Designing an antibody Fv against a bacterial transcriptional regulator

The site on this bacterial transcriptional regulator mixes aromatic rings and aliphatic side chains with charged and polar groups, spread over helices and loops. An antibody has to cover the greasy parts while making up for the hydrogen bonds to water that any buried polar group gives up.

Target sequence: MPVRNNLIGLLEKKGKSLYWLAQETGISYPTLHKISKNETDSIKFSILELICKVLECRLEEFLEIKE

Starting Fv: VH: QVQLVQSGAEVKKPGSSVKVSCKASGYTPDYEAIHWVRQAPGQGLEWMGVIVIEFGDTDYNQRFKGRVTITADESTSTAYMELSSLRSEDTAVYYCARPDFGLSGPDYWGQGTLVTVSS VL: DIVMTQTPLSLSVTPGQPASISCRSSRSLLNRLGNELLHWYLQKPGQSPQLLIYKASNRFIGVPDRFSGSGSGTDFTLKISRVEAEDVGVYYCSQTVDDAITFGQGTKLEIK

A model of the two together, with the target as the first chain:
């Protein structure tokens, strides 16, 4: 079952851009761009922590398993 | 070592459009972002928007919504800002600027492009 | 938008004397990672703005050590320990906490 993320949905809910997130987290823009397109098969725990901390979201709001 | 070189000054009539270019040269990162900031005569700095050149992703100051379009040509490392429906209040120097990685907002600025709107 | 308020708007200083510029923001500029996203620029006459201080207190490369920044939350200060003729221009604070970058009104520094 594919695991997907809701990064774009969370950014839209907060009225924020992907560029803003890159600036806030220090994560490289290319890395965030790949994540936003669900083009990765893994995400480092450190990256997960930064994203969820800055977006003030729970992990289950960020990641889901598609059936 | 980074240089941002902007197109030359322009004189425009009300109701027309202007397109200012900003070419990055020297060492640039793979995902360079270019900000646009303007300054009316005797006034302060006003942020207009940003583009991430490689991806074409933009974010705009809502005060310019509908009148500003920022584009880029990755192959030439050039960003463009187009402002439409010009008014006399749009007379200003328009700057492009580049943020440094992880430091914060714009840290390298172009020389500025004067746009004069007069009838 | 986050409103940035500078005081004073104009400052006239005898060479060799200190100068101090205040910047207040309408919201805290501390991000969730602990960085104060407040920056200082100098625009010398006829020139583009140049970065002096980033993240409240860090001098940008090439900036003399007579420039220092301090403050946190909503209150920030730029200090020049001994003003020199080359320091003439307009000083701006700015914030990068929000989507839109906003700037203070500017503080014009002159030599008397």
């Amino acid at each position: 079952m594919p695991v997907r993320n809701n990064l774009i949905g969370l950014l839209e809910k907060k009225g924020k851009s992907l560029y803003w997130l890159a600036q806030e987290t220090g994560i490289s823009y290319p890395t965030l761009h790949k994540i936003s397109k669900n083009e990765t098969d893994s995400i480092k725990f450190s990256i997960l922590e930064l994203i969820c901390k800055v977006l003030e979201c729970r992990l289950e709001e960020f990641l889901e398993i598609k059936e | 070592q980074v240089q941002l070189v902007q197109s030359g000054a322009e004189v425009k009539k009300p109701g027309s459009s202007v397109k200012v270019s900003c070419k990055a040269s020297g060492y640039t990162p793979d995902y360079e972002a270019i900000h646009w900031v303007r300054q009316a005569p005797g006034q302060g700095l006003e942020w207009m928007g940003v583009i991430v050149i490689e991806f074409g992703d933009t974010d705009y100051n809502q005060r310019f919504k509908g009148r500003v379009t920022i584009t880029a040509d990755e192959s030439t490392s050039t960003a463009y800002m187009e402002l439409s429906s010009l008014r006399s209040e749009d007379t200003a120097v328009y700057y492009c600027a580049r943020p440094d990685f992880g430091l914060s907002g714009p840290d390298y600025w172009g020389q500025g492009t004067l746009v004069t709107v007069s009838s | 938008d986050i409103v940035m308020t500078q005081t004073p708007l104009s400052l006239s200083v005898t060479p060799g004397q200190p100068a101090s510029i205040s910047c207040r923001s309408s919201r805290s500029l501390l991000n969730r990672l602990g960085n104060e996203l407040l920056h200082w620029y100098l625009q010398k006459p006829g020139q583009s703005p140049q970065l002096l201080i980033y993240k409240a207190s860090n001098r940008f490369i090439g900036v003399p050590d007579r420039f220092s920044g301090s403050g946190s939350g909503t209150d920030f200060t730029l200090k020049i320990s001994r003003v020199e003729a080359e320091d003439v221009g307009v000083y701006y604070c700015s914030q990068t906490v929000d989507d839109a970058i906003t700037f203070g009104q500017g503080t014009k520094l002159e030599i008397k």

All structures and binding changes here come from a model's predictions for each variant, not from measurements. Antibody residues are marked heavy or light, and numbering is sequential along each chain. Each variant is compared with the parent sequence, the best design up to that point.

What does heavy V52W do in CDR-H2?

Result: A predicted loss. The valine rests against target Y19 and Y29, and with tryptophan the complex cannot be modelled reliably. The indole may be too bulky for the space beside these rings.

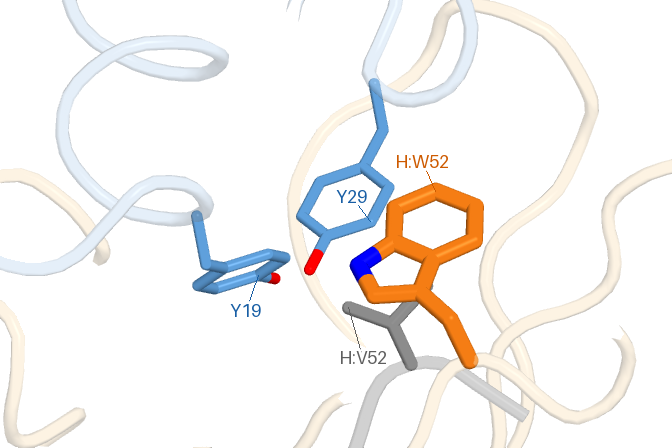
Heavy V52W near target Y19 and Y29, with the old side chain gray, the new one orange and target residues blue. Each close-up shows one of several predicted models, with close polar atoms joined by dashes; the text counts only contacts that most of the models share.

How does the variant with heavy E32L and light R32A fare?

Result: It brings a predicted gain and becomes the parent sequence. In CDR-L1, light R32 lies against target V54 and forms a salt bridge with target E56, whereas alanine only grazes that area. Light L33 also loses target T25. Heavy position 32 has no lasting target contact before or after, so the contacts leave the gain unexplained.

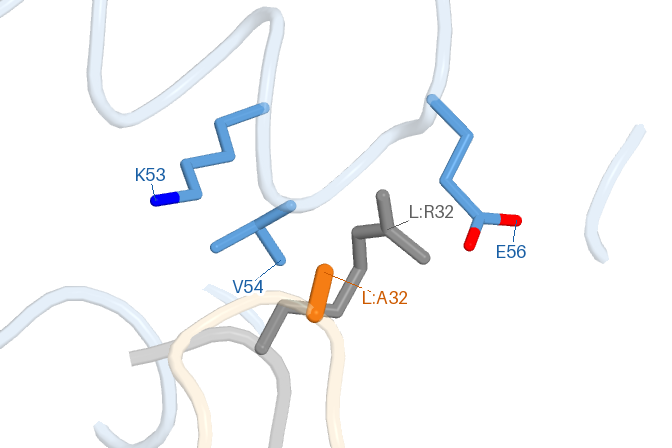
Light R32A with target K53, V54 and E56.

What follows from heavy P99S together with light L33R?

Result: Little predicted change, so the parent sequence stays. Light L33 touches target L50, K53 and V54; arginine keeps the first and hydrogen-bonds to the target T25 backbone. Heavy position 99 remains marginal. The antibody shifts, gaining hydrogen bonds but losing some packing on target Y19, changes that may offset each other.

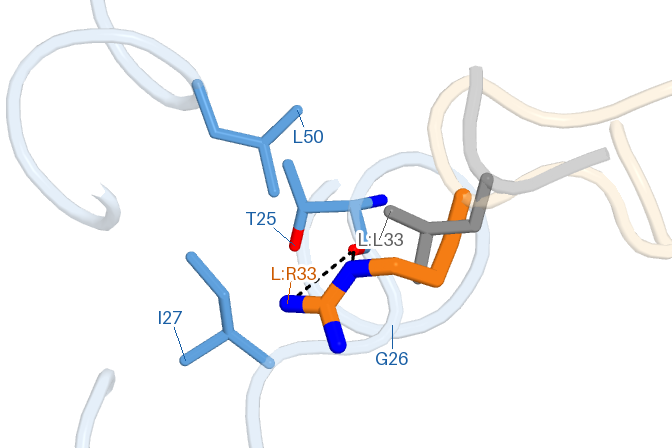
Light L33R near target T25 and L50, with the old binder laid onto the new pose.

Does the added hydroxyl of heavy F55Y matter in CDR-H2?

Result: The replacement is predicted to be harmless, but is not kept. Either ring sits against target P30, Y29 and H33, suggesting that the hydroxyl adds little.

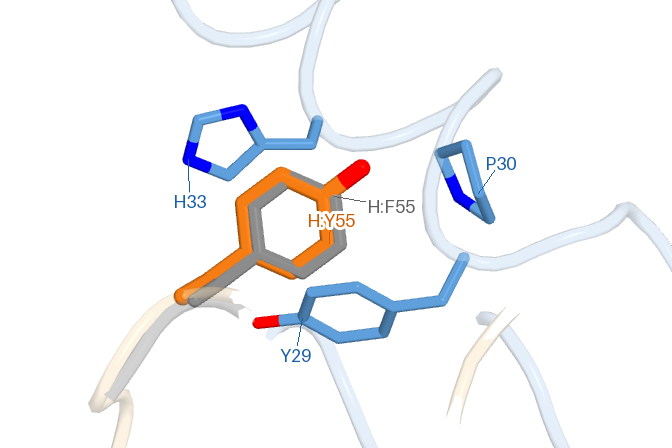
Heavy F55Y with target Y29, P30 and H33.

What about heavy F55G with heavy D57H?

Result: A large predicted loss, with no dependable placement of the antibody. Glycine removes the ring that meets target Y29, P30 and H33, while histidine replaces an aspartate that hydrogen-bonds to target Y29. Either replacement, or both, could be responsible.

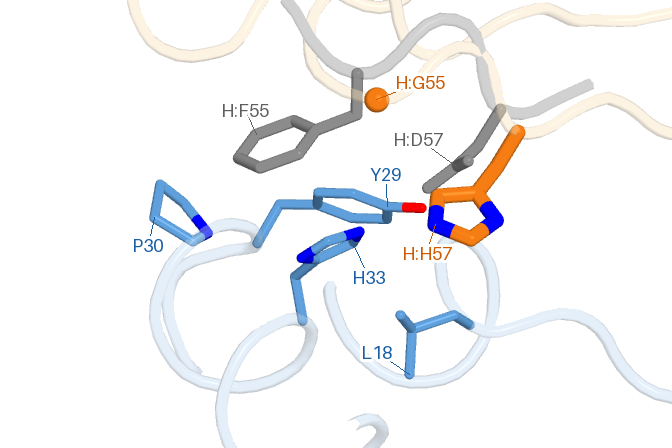
Heavy F55G and D57H laid onto the earlier design's pose, near target Y29, P30 and H33.

How do heavy V52I and heavy D59N affect the design?

Result: The pair is predicted to be helpful and is carried forward. Isoleucine keeps valine's contacts with target Y19 and Y29, while asparagine touches target S17 more lightly than aspartate. Elsewhere, light L33 trades target K53 and V54 for T25, and light N31 loses a hydrogen bond to target E24. One extra carbon may fill a space too small for tryptophan, though neither replacement is tested alone.

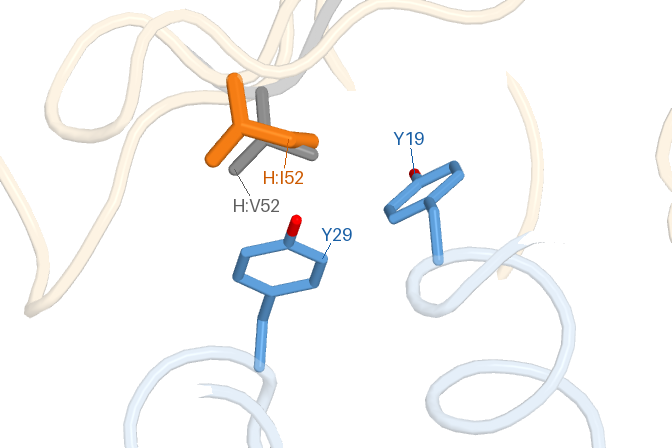
Heavy V52I beside target Y19 and Y29.

What happens when light L33I moves a branch point in CDR-L1?

Result: This single replacement gives a predicted gain and joins the parent sequence. Both isomers contact target T25 and L50, but now light N31 hydrogen-bonds to the target Q23 backbone, light A32 meets target E24, and light L37 meets target Q23. Heavy V50 loses target Y19. Branching nearer the backbone may help the loop settle against the helix.

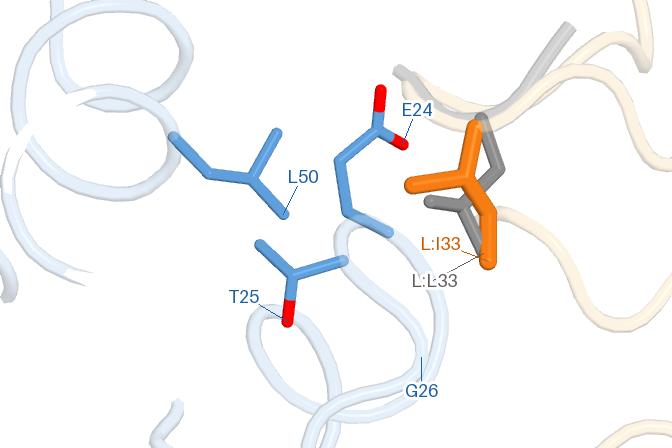
Light L33I with target E24, T25, G26 and L50.

In CDR-L3, what do light T96A and light D99Q do?

Result: Together they are predicted to be harmful. Light D99 hydrogen-bonds to both the side chain and backbone of target S17; glutamine bonds only to backbone, at target G15 and S17. Alanine preserves threonine's backbone bond to target Q23. The cost may lie in losing the short carboxylate, the threonine hydroxyl, or both.

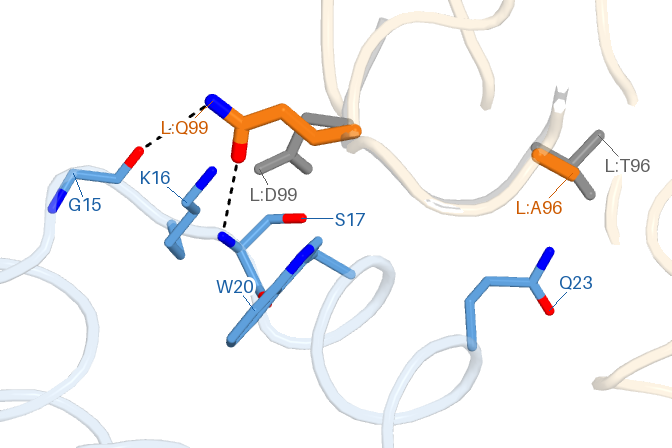
Light D99Q and T96A with target G15, K16, S17, W20 and Q23.

What comes of pairing heavy G102D with light L29V?

Result: A predicted gain, and both enter the parent sequence. In CDR-H3, the glycine brushes target Q23 and the aspartate brushes target S28, while neighbouring heavy L103 gains contact with target G26. Light position 29 makes no persistent contact either way, so the benefit may be indirect, through loop shape.

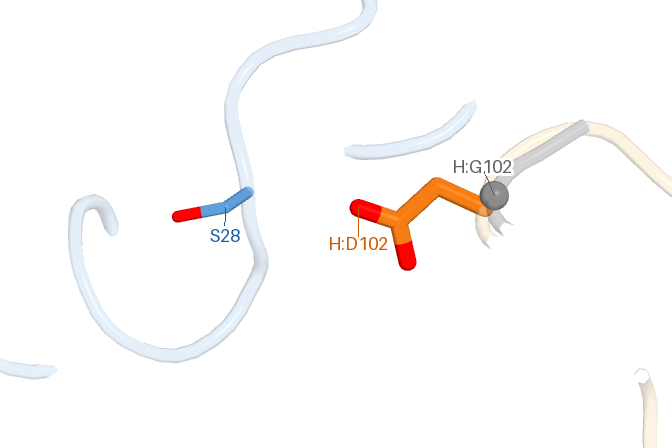
Heavy G102D near target S28.

How does heavy N59D fare alongside heavy G105A?

Result: The variant shows a predicted loss, even though the restored aspartate adds a hydrogen bond to target S17. Heavy position 105 has no stable target contact, but heavy L103 comes away from target Q23 and G26, and light T96 loses a hydrogen bond to target Q23. The added methyl may disturb CDR-H3.

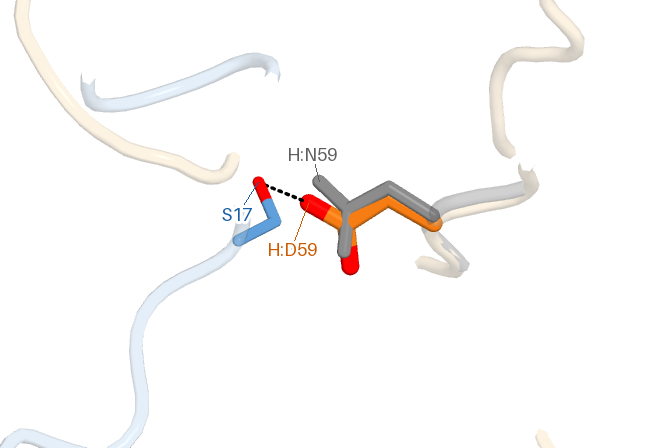
Heavy N59D beside target S17.

And if heavy N59D comes with heavy F55Y instead?

Result: This pair is predicted to be harmless, and the parent sequence stands. Aspartate again bonds to target S17, and the ring loses target P30. Light D99 gains a salt bridge to target K16, while CDR-L3 loses hydrogen bonds to target Q23 and S17. This casts suspicion on heavy G105A in the previous variant, without isolating it.

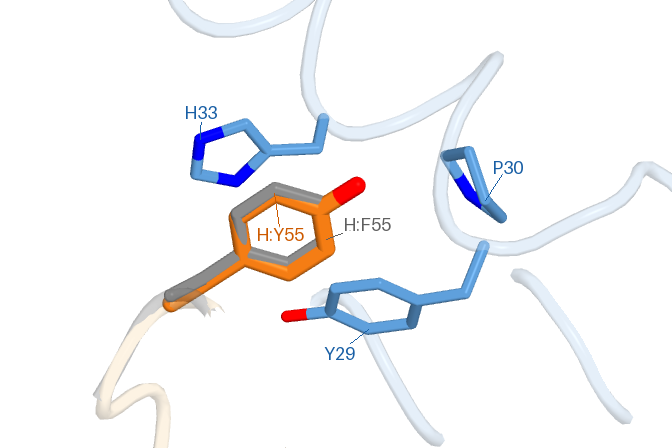
Heavy F55Y near target Y29, P30 and H33.

What does heavy F55Y do alone in the current parent sequence?

Result: Predicted binding is about the same, and phenylalanine stays. Tyrosine reproduces its contacts with target Y29, P30 and H33, as their shared ring shape would suggest.

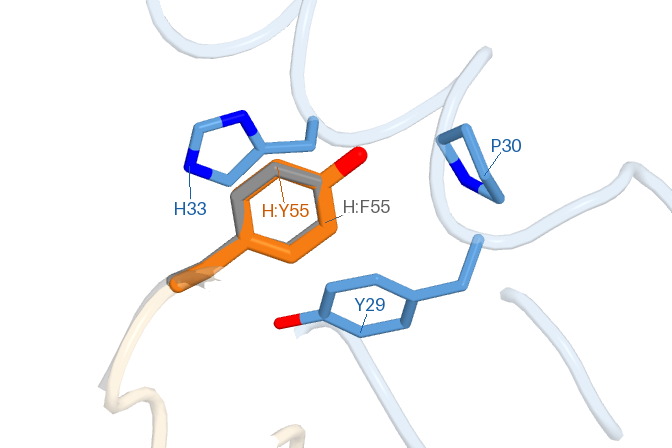
Heavy F55Y beside target Y29, P30 and H33.

What is the effect of heavy D57E with heavy S104Y?

Result: The combination is predicted to be very harmful. Glutamate keeps the hydrogen bond to target Y29 but loses aspartate's close fit against it. The new tyrosine only skims target Q23, where serine has no regular contact. Heavy F55 loses target P30, and heavy L103 loses target Q23 and G26. Either larger side chain could be displacing its loop.

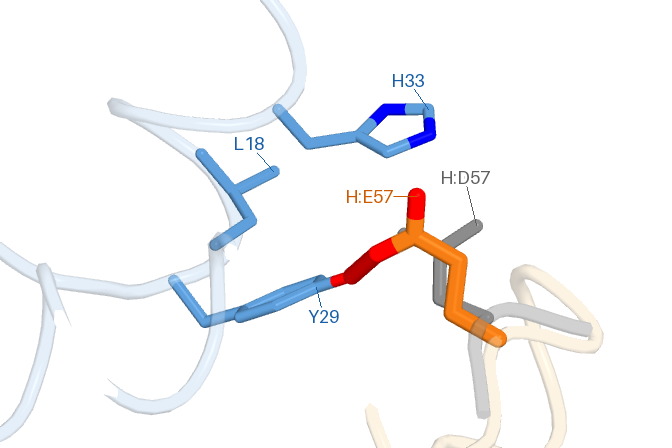
Heavy D57E with target L18, Y29 and H33.

How does heavy F55Y behave with light L30V?

Result: There is no clear predicted gain or loss, and neither is kept. The ring retains target Y29 and H33 but not P30. Neither leucine nor valine at light position 30 engages the target consistently.

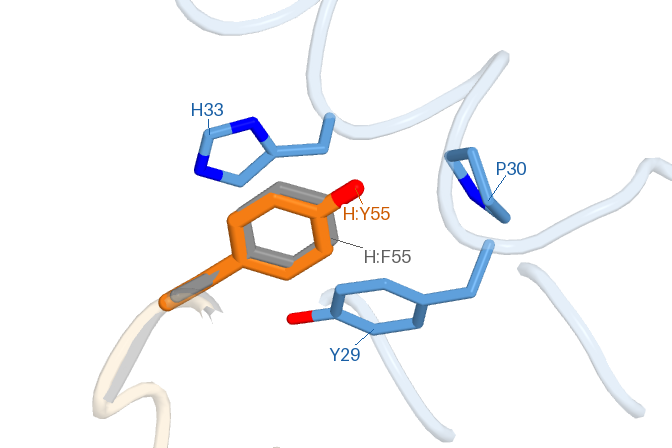
Heavy F55Y shown with target Y29, P30 and H33.

What if heavy F55Y is joined by light E36N?

Result: The variant is predicted to be harmless, leaving the parent sequence in place. Tyrosine again gives up only target P30. Light position 36 has no sustained target contact, charged or neutral.

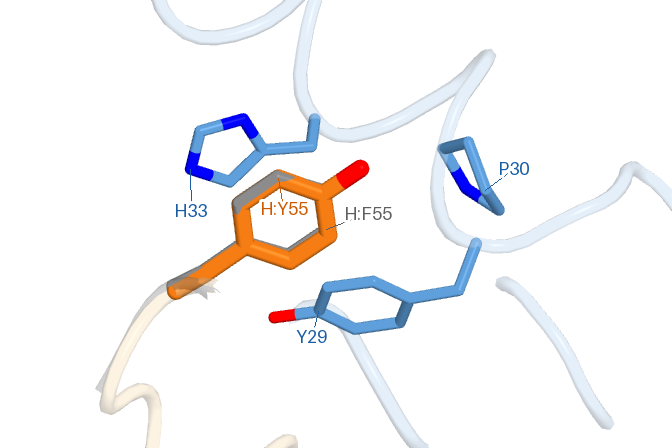
Heavy F55Y alongside target Y29, P30 and H33.

The best design carries heavy E32L, V52I, D59N and G102D with light L29V, R32A and L33I. It shows a large predicted gain over the start, and its interface is modelled with confidence.

Final Fv: VH: QVQLVQSGAEVKKPGSSVKVSCKASGYTPDYLAIHWVRQAPGQGLEWMGVIIIEFGDTNYNQRFKGRVTITADESTSTAYMELSSLRSEDTAVYYCARPDFDLSGPDYWGQGTLVTVSS VL: DIVMTQTPLSLSVTPGQPASISCRSSRSVLNAIGNELLHWYLQKPGQSPQLLIYKASNRFIGVPDRFSGSGSGTDFTLKISRVEAEDVGVYYCSQTVDDAITFGQGTKLEIK

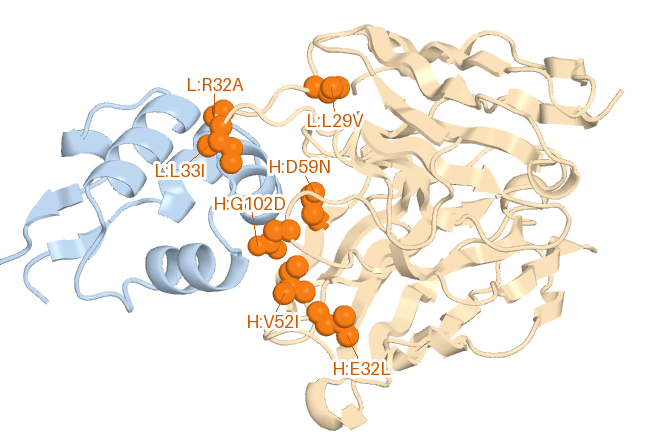
The whole final complex, with the target pale blue, the antibody pale orange and side chains that differ from the start as orange spheres.

The predictions favor surrounding target Y19, Y29, P30 and H33 with closely fitting side chains: a medium branched one at heavy 52, phenylalanine or tyrosine at heavy 55, and aspartate at heavy 57, supported by heavy Y31, H35 and V50. Against target T25 and L50, they favor isoleucine at light 33, with light N31, light A32 and heavy L103 covering the stretch from target Q23 to G26. Short polar side chains complete the interface, pairing light T96, D98 and D99 with target Q23, K16 and S17 respectively.

The predictions argue against tryptophan at heavy 52 and, on evidence from paired replacements only, against removing the heavy 55 ring, replacing heavy D57, enlarging heavy S104 or G105, or giving up light T96 and D99. An added hydrogen bond does not ensure a predicted gain, so judge each replacement by the neighbouring contacts as well as its own.